Engineer: The target is the nucleotide modification associated domain-containing protein from Peptoniphilus; the sequence may be one domain of it.
Target sequence: MKEIAEKLVKIYEEKNKQYGNSFTELYNELGPISAITQILHKSNRLKALVKTNNIDSIKDTLIDLANYSMMTLQEIEKREQLSKDNTKY
Starting binder sequence: GFEDVAGKIKDEEELIGFVNLMEGVVIFRNAKRKGISPEKFAEMLKNFLLENNFFEIPEKKRKKVLKIALSRMPPKDAEEFLKSYLIVEKEVLN

Predicted structure:
């Protein structure tokens, strides 16, 4: 499990370099639905790919789905922390 | 807010296309701030849209969501983004 998590973080860091922080910027602009829509997209893609038995495409789509989920959780937690900080002081 | 977008796009495939296209718009703005050439941006946009299977969406739906995305941009930026998008579309669809 830990090895897969470390691999996902490296892939996230590479894509962030390539495209910038575009996920977070879009989340700020459109709200959480932008993130949930990407999760829905990759889930739908997996359902279609299982019929093809294309293991490489399934793996790539799972990586995307996992990273969208982690990025979405990161955005939610960042906003909860900001809310707690503002409430305290 | 997002209520404006959600109220206009009820079709799931259109919503997916719109979200991916709007992330392309964010990539465009970031590329422009960094002084990245239009040619390099087009390559970045092509890679991003292909990774997200954007061109598997029917042409009628792609045109609809493209119009909505462009309407959310300043006119000059919309013109520049559209030029790169059309290059990408031509390259992918032949």
Every structure and every shift in binding discussed here is computed, the shifts coming from how a structure prediction model rates each variant's interface; nothing is measured.

Engineer: The first candidate carries three mutations in the binder: L15F, E23S and F48R. What do they replace, and what follows?

Analyst: L15 and E23 sit on binder helix 2, F48 on helix 3. L15 rests on the target's T37. E23 hydrogen-bonds to target S22 and to the backbone of F23. F48 lies against target Y19 and bonds to it through its own backbone. The candidate is less likely to bind, by the model, so the start remains the running best. F15 reaches I33 as well as T37, and R48 still touches Y19, but S23 only grazes S22 and L26. A likely reason is that serine is too short to replace the glutamate's hydrogen bonds, though the three mutations are not separated.

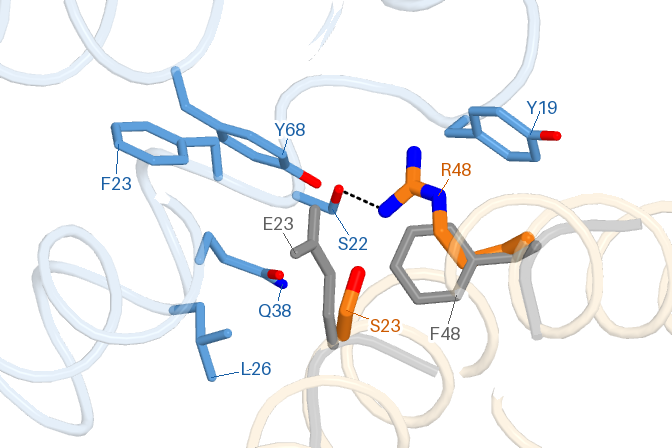
Close-up of E23S and F48R with target residues Y19, S22, F23, L26, Q38 and Y68; the old side chains are gray, the new ones orange and the target's residues blue. Dashes in these pictures mark polar contacts in a single prediction; the discussion ignores those that don't recur across predictions.

Engineer: The same two positions change differently in the next candidate, E23P with F48V. How does it compare with the start?

Analyst: The contacts at stake are the same: E23's hydrogen bonds at S22 and F23, and F48's hold on Y19. The pair brings a predicted loss, and the start stays in place. P23 touches only target L26, and V48 has no steady contact with the target. Binder R33 also loses its salt bridge with target E25. Probably proline's lack of a polar side chain and valine's smaller size both cost something, but their shares are unknown.

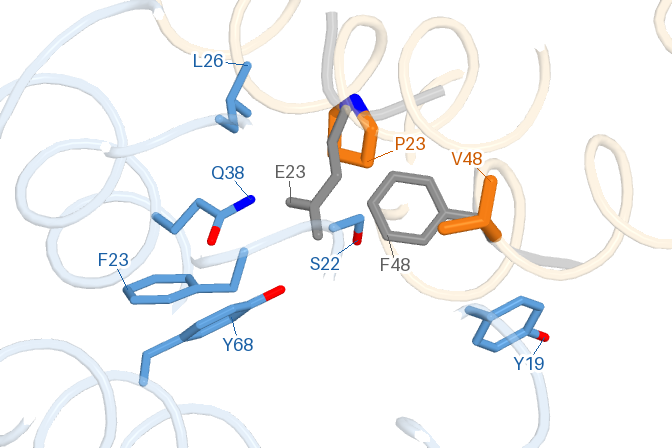
Close-up of E23P and F48V with target residues Y19, S22, F23, L26, Q38 and Y68.

Engineer: Now three lysines: N47K on helix 3, and E79K and E91K on helix 5. Does the added positive charge matter?

Analyst: N47 just brushes target Q18 and Y19, while E79 and E91 have no steady target contact. Predicted affinity is essentially unchanged, so these mutations are not carried forward. K47 settles against Q18, and the other two lysines still touch nothing on the target. That probably explains the flat result: most of the change lies away from the interface.

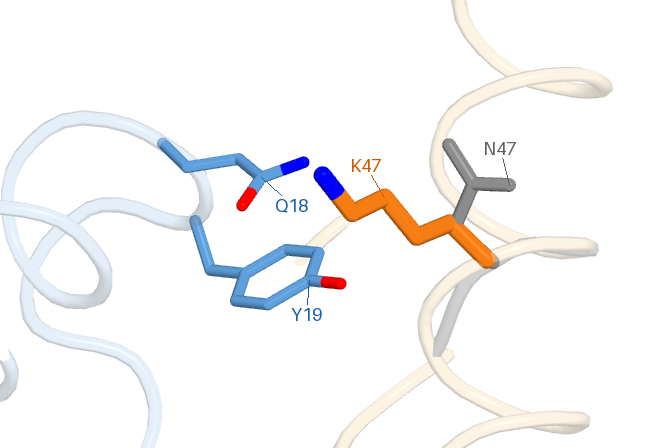
Close-up of N47K with target residues Q18 and Y19.

Engineer: The next candidate pairs M22L on helix 2 with F48W on helix 3. What do those side chains do beforehand?

Analyst: M22 packs against the target's L26 and L30; F48 covers Y19 and has the backbone hydrogen bond to it. The pair is predicted to be advantageous and becomes the running best. L22 keeps both leucines, and W48 keeps its contact with Y19 without the backbone bond. Binder E3 and A6 now meet L30, while F2 lets go of I33. Tryptophan's larger aromatic surface may suit Y19, but nothing here separates it from M22L.

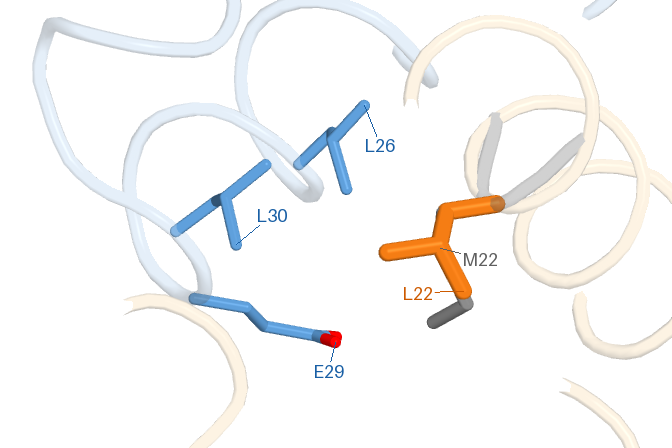
Close-up of M22L with target residues L26, E29 and L30.

Engineer: On that new background, helix 2 takes E23Y, V26R and R29N. What is being exchanged?

Analyst: E23 supplies the hydrogen bonds at S22 and F23, V26 packs on target S22, E25 and L26, and R29 forms a salt bridge with target E29. Predicted affinity decreases, and the running best stands. Y23 touches S22, F23, L26 and Q38 but makes no hydrogen bond. R26 keeps V26's neighbors and takes over the salt bridge to E29, while N29 has no steady contact. Since the charge pairing survives, the lost bonds of E23 are a plausible cause, though not an isolated one.

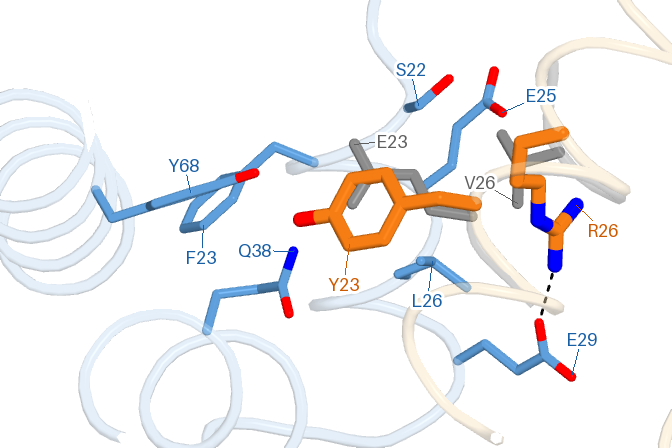
Close-up of E23Y, V26R and target residues S22, F23, E25, L26, E29, Q38 and Y68.

Engineer: What about V19F on helix 2 together with W48N on helix 3?

Analyst: V19 nestles against target S34, T37 and Q38, and W48 lies on Y19. This candidate is far less likely to bind, by the model, and is dropped. Neither new side chain is placed with confidence, so its contacts can't be read. One inference is that small, polar asparagine is a poor stand-in for tryptophan beside Y19; the bulkier F19 may contribute too.

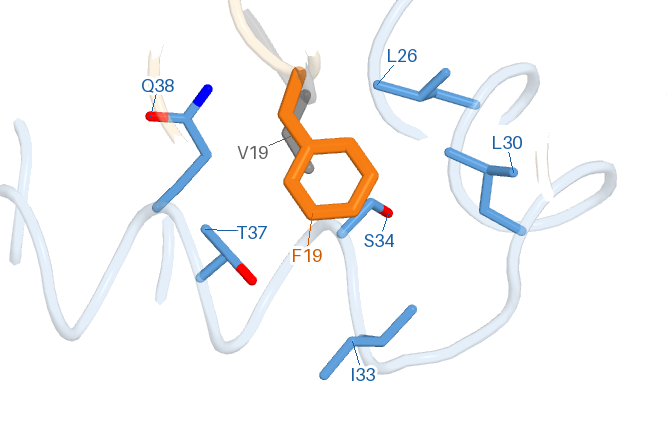
Close-up of V19F with target residues L26, L30, I33, S34, T37 and Q38.

Engineer: Next come N20Y and N30R on helix 2, plus N53G in the loop after helix 3. What do the three asparagines do?

Analyst: N20 hydrogen-bonds to target Q38, N30 lightly touches Y19, N21, S22 and E25, and N53 bonds to and packs on target R45. The trio is predicted to be damaging, so the running best is unchanged. Y20 gains contact with Q38 and H41 and a hydrogen bond to H41; R30 lies on G20. G53, however, scarcely meets R45, and binder E56 loses its salt bridge there. The weakened hold on R45 is a reasonable suspect, as glycine has no side chain to offer.

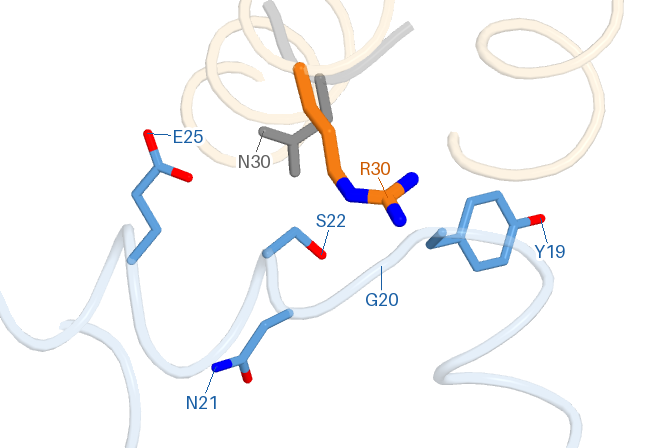
Close-up of N30R with target residues Y19, G20, N21, S22 and E25.

Engineer: The following candidate has A6V on helix 1, V19A on helix 2 and E51H on helix 3. Which contacts are exposed to change?

Analyst: A6 touches target L30, and V19 covers S34, T37 and Q38. E51 pairs with target K15, hydrogen-bonds to Y19 and bonds to K42 through its backbone. The model predicts a large loss, and nothing is kept. V6 gains I33 beside L30, but A19 holds only T37, and H51 turns to target D64 instead. Losing the negative charge opposite K15 probably hurts, as may alanine's smaller surface.

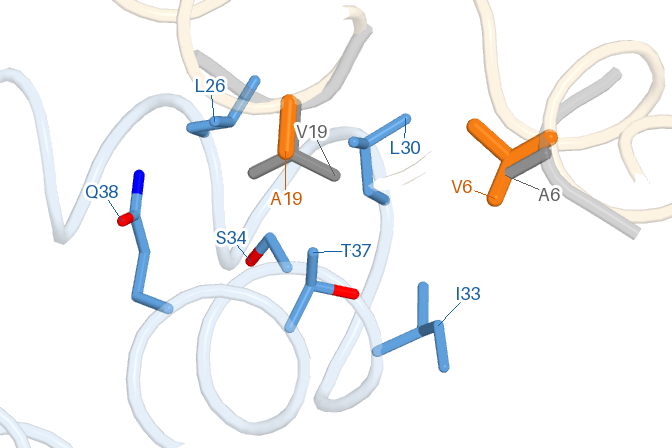
Close-up of V19A and A6V with target residues L26, L30, I33, S34, T37 and Q38.

Engineer: A6V returns, this time with N47F. Is it any different without the other two mutations?

Analyst: A6 starts on L30, and N47 merely skims Q18 and Y19. The pair is tolerated, with predicted affinity about level, so the running best stays as it is. V6 again reaches L30 and I33, and F47 skims the same two residues as before. Binder E3 loses L30, and E51 loses its backbone bond to K42. The extra greasy contact at position 6 may simply be offset by these losses.

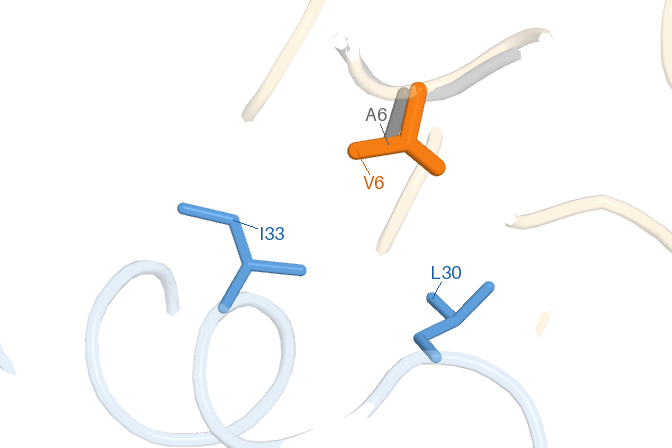
Close-up of A6V with target residues L30 and I33.

Engineer: How does V19L fare with N53G?

Analyst: V19 packs on S34, T37 and Q38; N53 bonds to and packs on R45. The result is a predicted loss, and the running best holds. L19 keeps S34 and T37 but not Q38, while G53 has no steady target contact. Binder F2 gains I33 and S34, yet A6 loses L30 and E12 loses L40. The missing side chain at 53 is again a candidate cause, with leucine's different shape at 19 not ruled out.

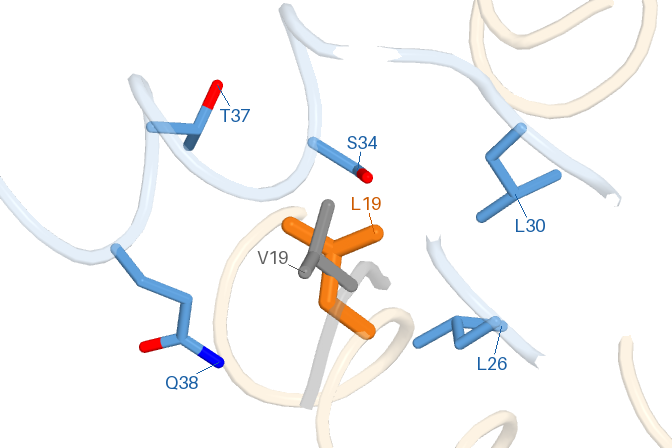
Close-up of V19L with target residues L26, L30, S34, T37 and Q38.

Engineer: And A6I on helix 1, combined with E56F in the loop?

Analyst: A6 touches L30, and E56 holds target R45 by a salt bridge. By the model, this candidate is less likely to bind and isn't adopted. I6 packs on I33 rather than L30, F56 finds no steady partner, and N53 loses its packing on R45. Replacing a negative charge beside an arginine with a neutral ring is the likeliest problem, though A6I could share in it.

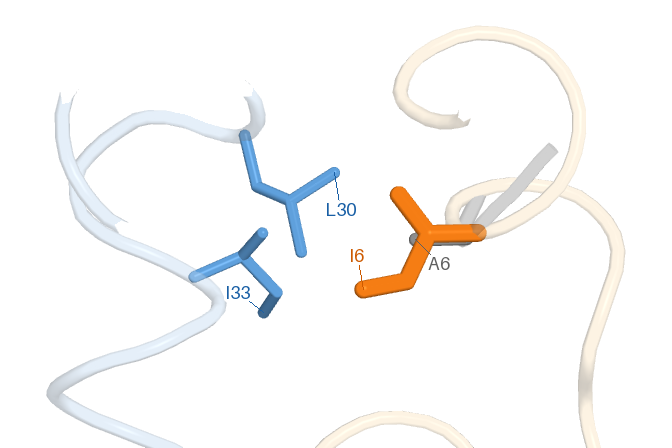
Close-up of A6I with target residues L30 and I33.

Engineer: Positions 20 and 53 change together next: N20F and N53E.

Analyst: N20 has its hydrogen bond to Q38, and N53 its bond and packing at R45. Predicted affinity increases, and both mutations join the running best. F20 packs on Q38 and H41. E53 forms salt bridges with target K42 and R45 and hydrogen-bonds to H41, and binder E23 gains a bond to Q38. A negative charge suits this basic patch, which is a sensible reason, but F20's share remains unknown.

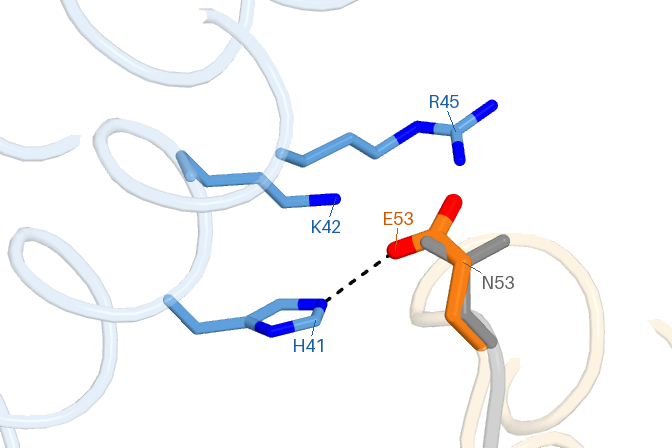
Close-up of N53E with target residues H41, K42 and R45.

Engineer: Now F2I on helix 1, with L15H and V19F on helix 2. What do the originals hold?

Analyst: F2 packs on L30, L15 on T37, and V19 on S34, T37 and Q38. Together the mutations are strongly damaging by prediction, and the running best is retained. I2 keeps L30, H15 barely reaches T37, and F19 spreads over L30, I33, S34 and T37. Meanwhile L22 loses L26 and E12 loses L40. F19's wider contact evidently does not compensate; its bulk may disturb its neighbors, but H15 is also a suspect.

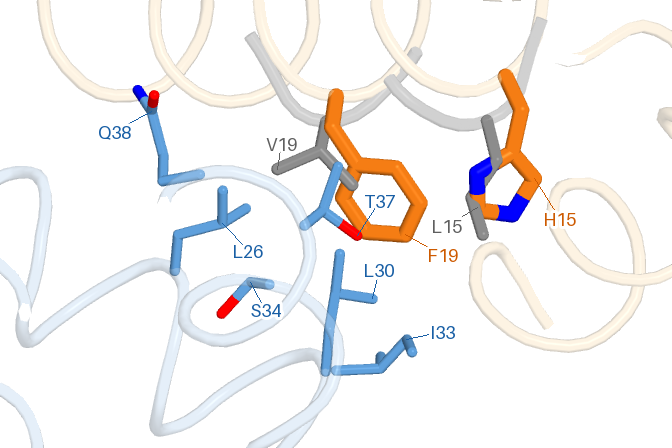
Close-up of V19F and L15H with target residues L26, L30, I33, S34, T37 and Q38.

Engineer: Three more on helix 2: E12W, I16V and V26I.

Analyst: E12 packs on target L40 and bonds to N44, I16 sits on T37 and H41, and V26 on S22, E25 and L26. The trio yields a predicted gain and becomes the running best. W12 gives up N44 but covers T37 and L40, while V16 and I26 keep their predecessors' contacts. F2 also regains I33, F18 meets L30, and N30 bonds to the backbone of Y19. Tryptophan's added nonpolar surface may help, though the credit can't be divided.

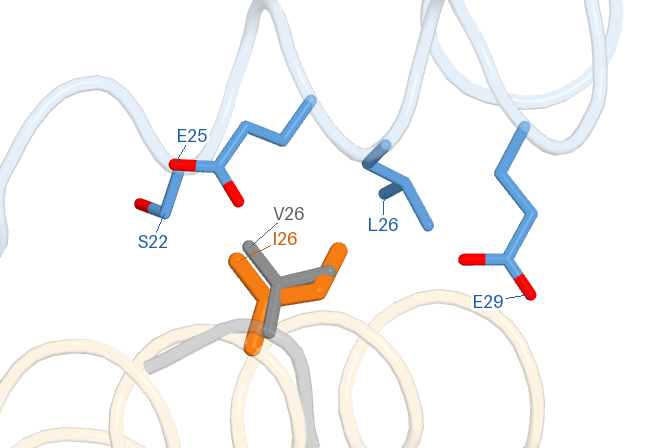
Close-up of V26I with target residues S22, E25, L26 and E29.

Engineer: What happens with V19I and I27E?

Analyst: V19 has its usual place on S34, T37 and Q38, and I27 packs on Y19. The model expects far weaker binding, so neither is kept. I19 retains all three contacts. E27 touches Y19 and S22 and even bonds to S22, but N30 loses its bond to Y19's backbone and E23 its bond to Q38. Putting a charge where a greasy side chain met Y19 is the more likely cause.

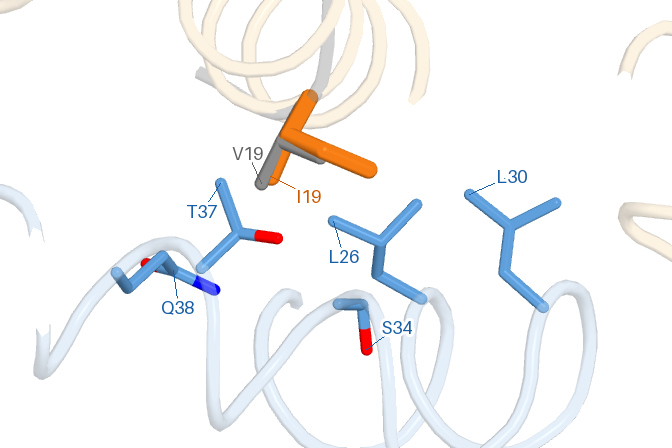
Close-up of V19I with target residues L26, L30, S34, T37 and Q38.

Engineer: The next candidate has N30M, N52E and E53W. What do those positions contribute?

Analyst: N30 bonds to E25 and to the backbone of Y19. N52 bonds to K42, and to H41 through its own backbone. E53 bonds to H41 and forms a salt bridge with R45. The predicted loss is large, and the running best survives. M30 only packs on Y19, while W53 packs on R45 and L49. E52 gains salt bridges with K42 and R45, so acid is still present nearby. The contacts give no single culprit; nonpolar M30 losing N30's hydrogen bonds is one possibility.

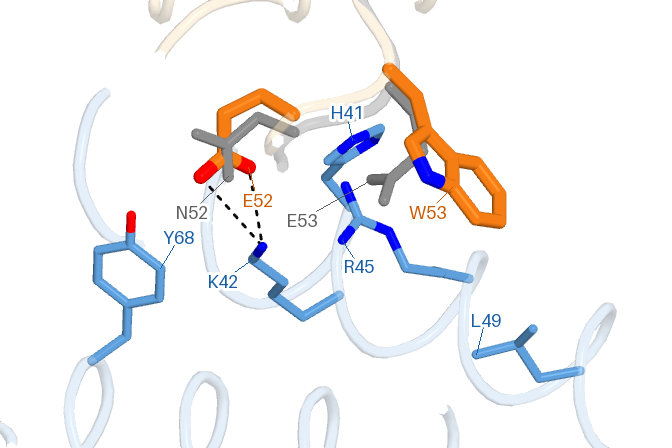
Close-up of N52E and E53W with target residues H41, K42, R45, L49 and Y68.

Engineer: And E53A with E56D, both in the loop?

Analyst: E53 holds H41 and R45, and E56 has its own salt bridge with R45. This pair is much less likely to bind, by the model, and is rejected. A53 scarcely touches H41, and D56 has no steady target contact. Farther away, F2 and F18 lose their packing too. Alanine lacks the charge, and aspartate, though charged, is shorter, so the grip on R45 probably fails at both positions.

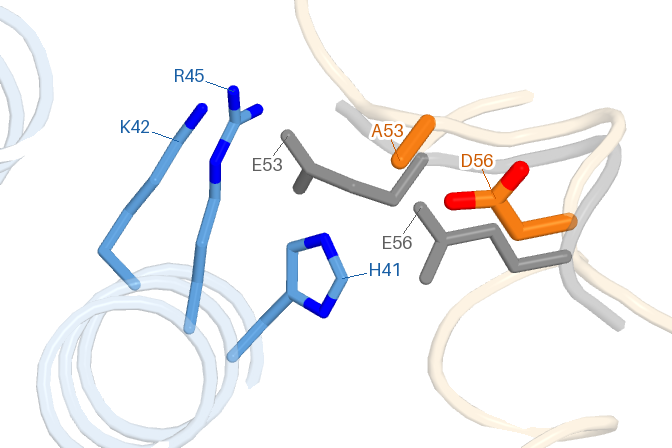
Close-up of E53A and E56D with target residues H41, K42 and R45.

Engineer: Which design stands as the overall best, and how does it compare with the start?

Analyst: It is the one carrying E12W, I16V, N20F, M22L, V26I, F48W and N53E, and it is far more likely to bind than the start, by the model.
Final binder sequence: GFEDVAGKIKDWEELVGFVFLLEGVIIFRNAKRKGISPEKFAEMLKNWLLENEFFEIPEKKRKKVLKIALSRMPPKDAEEFLKSYLIVEKEVLN

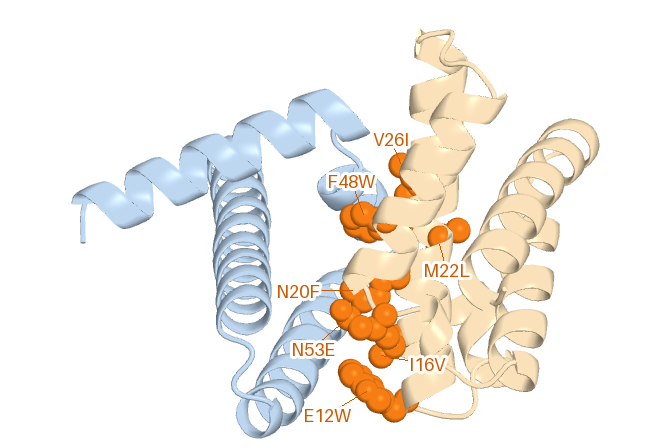
The whole final complex, target pale blue and binder pale orange, with the side chains that differ from the start as orange spheres.

Engineer: What, then, does this target want from a binder?

Analyst: The predictions favor a largely nonpolar helix 2 against the target's L26, L30, T37 and L40. L22, I26 and W12 all arrive in gains, and L15 and V16 fill in around T37. Position 19 favors valine: alanine, leucine, isoleucine and phenylalanine all appear in losing candidates, always with companions, and isoleucine is the least clearly at fault. F20 comes with a gain, but Y20 sits in a losing trio, so an aromatic there is promising rather than settled.

Around Y19, the predictions favor an aromatic at 48 and a greasy I27; arginine, valine and asparagine at 48, and glutamate at 27, all coincide with losses. Polar side chains matter too. E23 is best kept for its hydrogen bonds, since serine, proline and tyrosine all accompany losses, and N30 looks worth keeping for similar reasons.

The basic residues K15, K42 and R45 call for acids: E51, E53 and E56. Glycine, alanine or tryptophan at 53, and phenylalanine or aspartate at 56, all occur in weaker candidates. Position 47 seems permissive, and valine at 6 is tolerated in one pairing. What to avoid, then, is lost charge opposite the basic patch, charge against Y19, and a change of size at 19, bearing in mind that every candidate combines mutations, so these lessons remain inferences.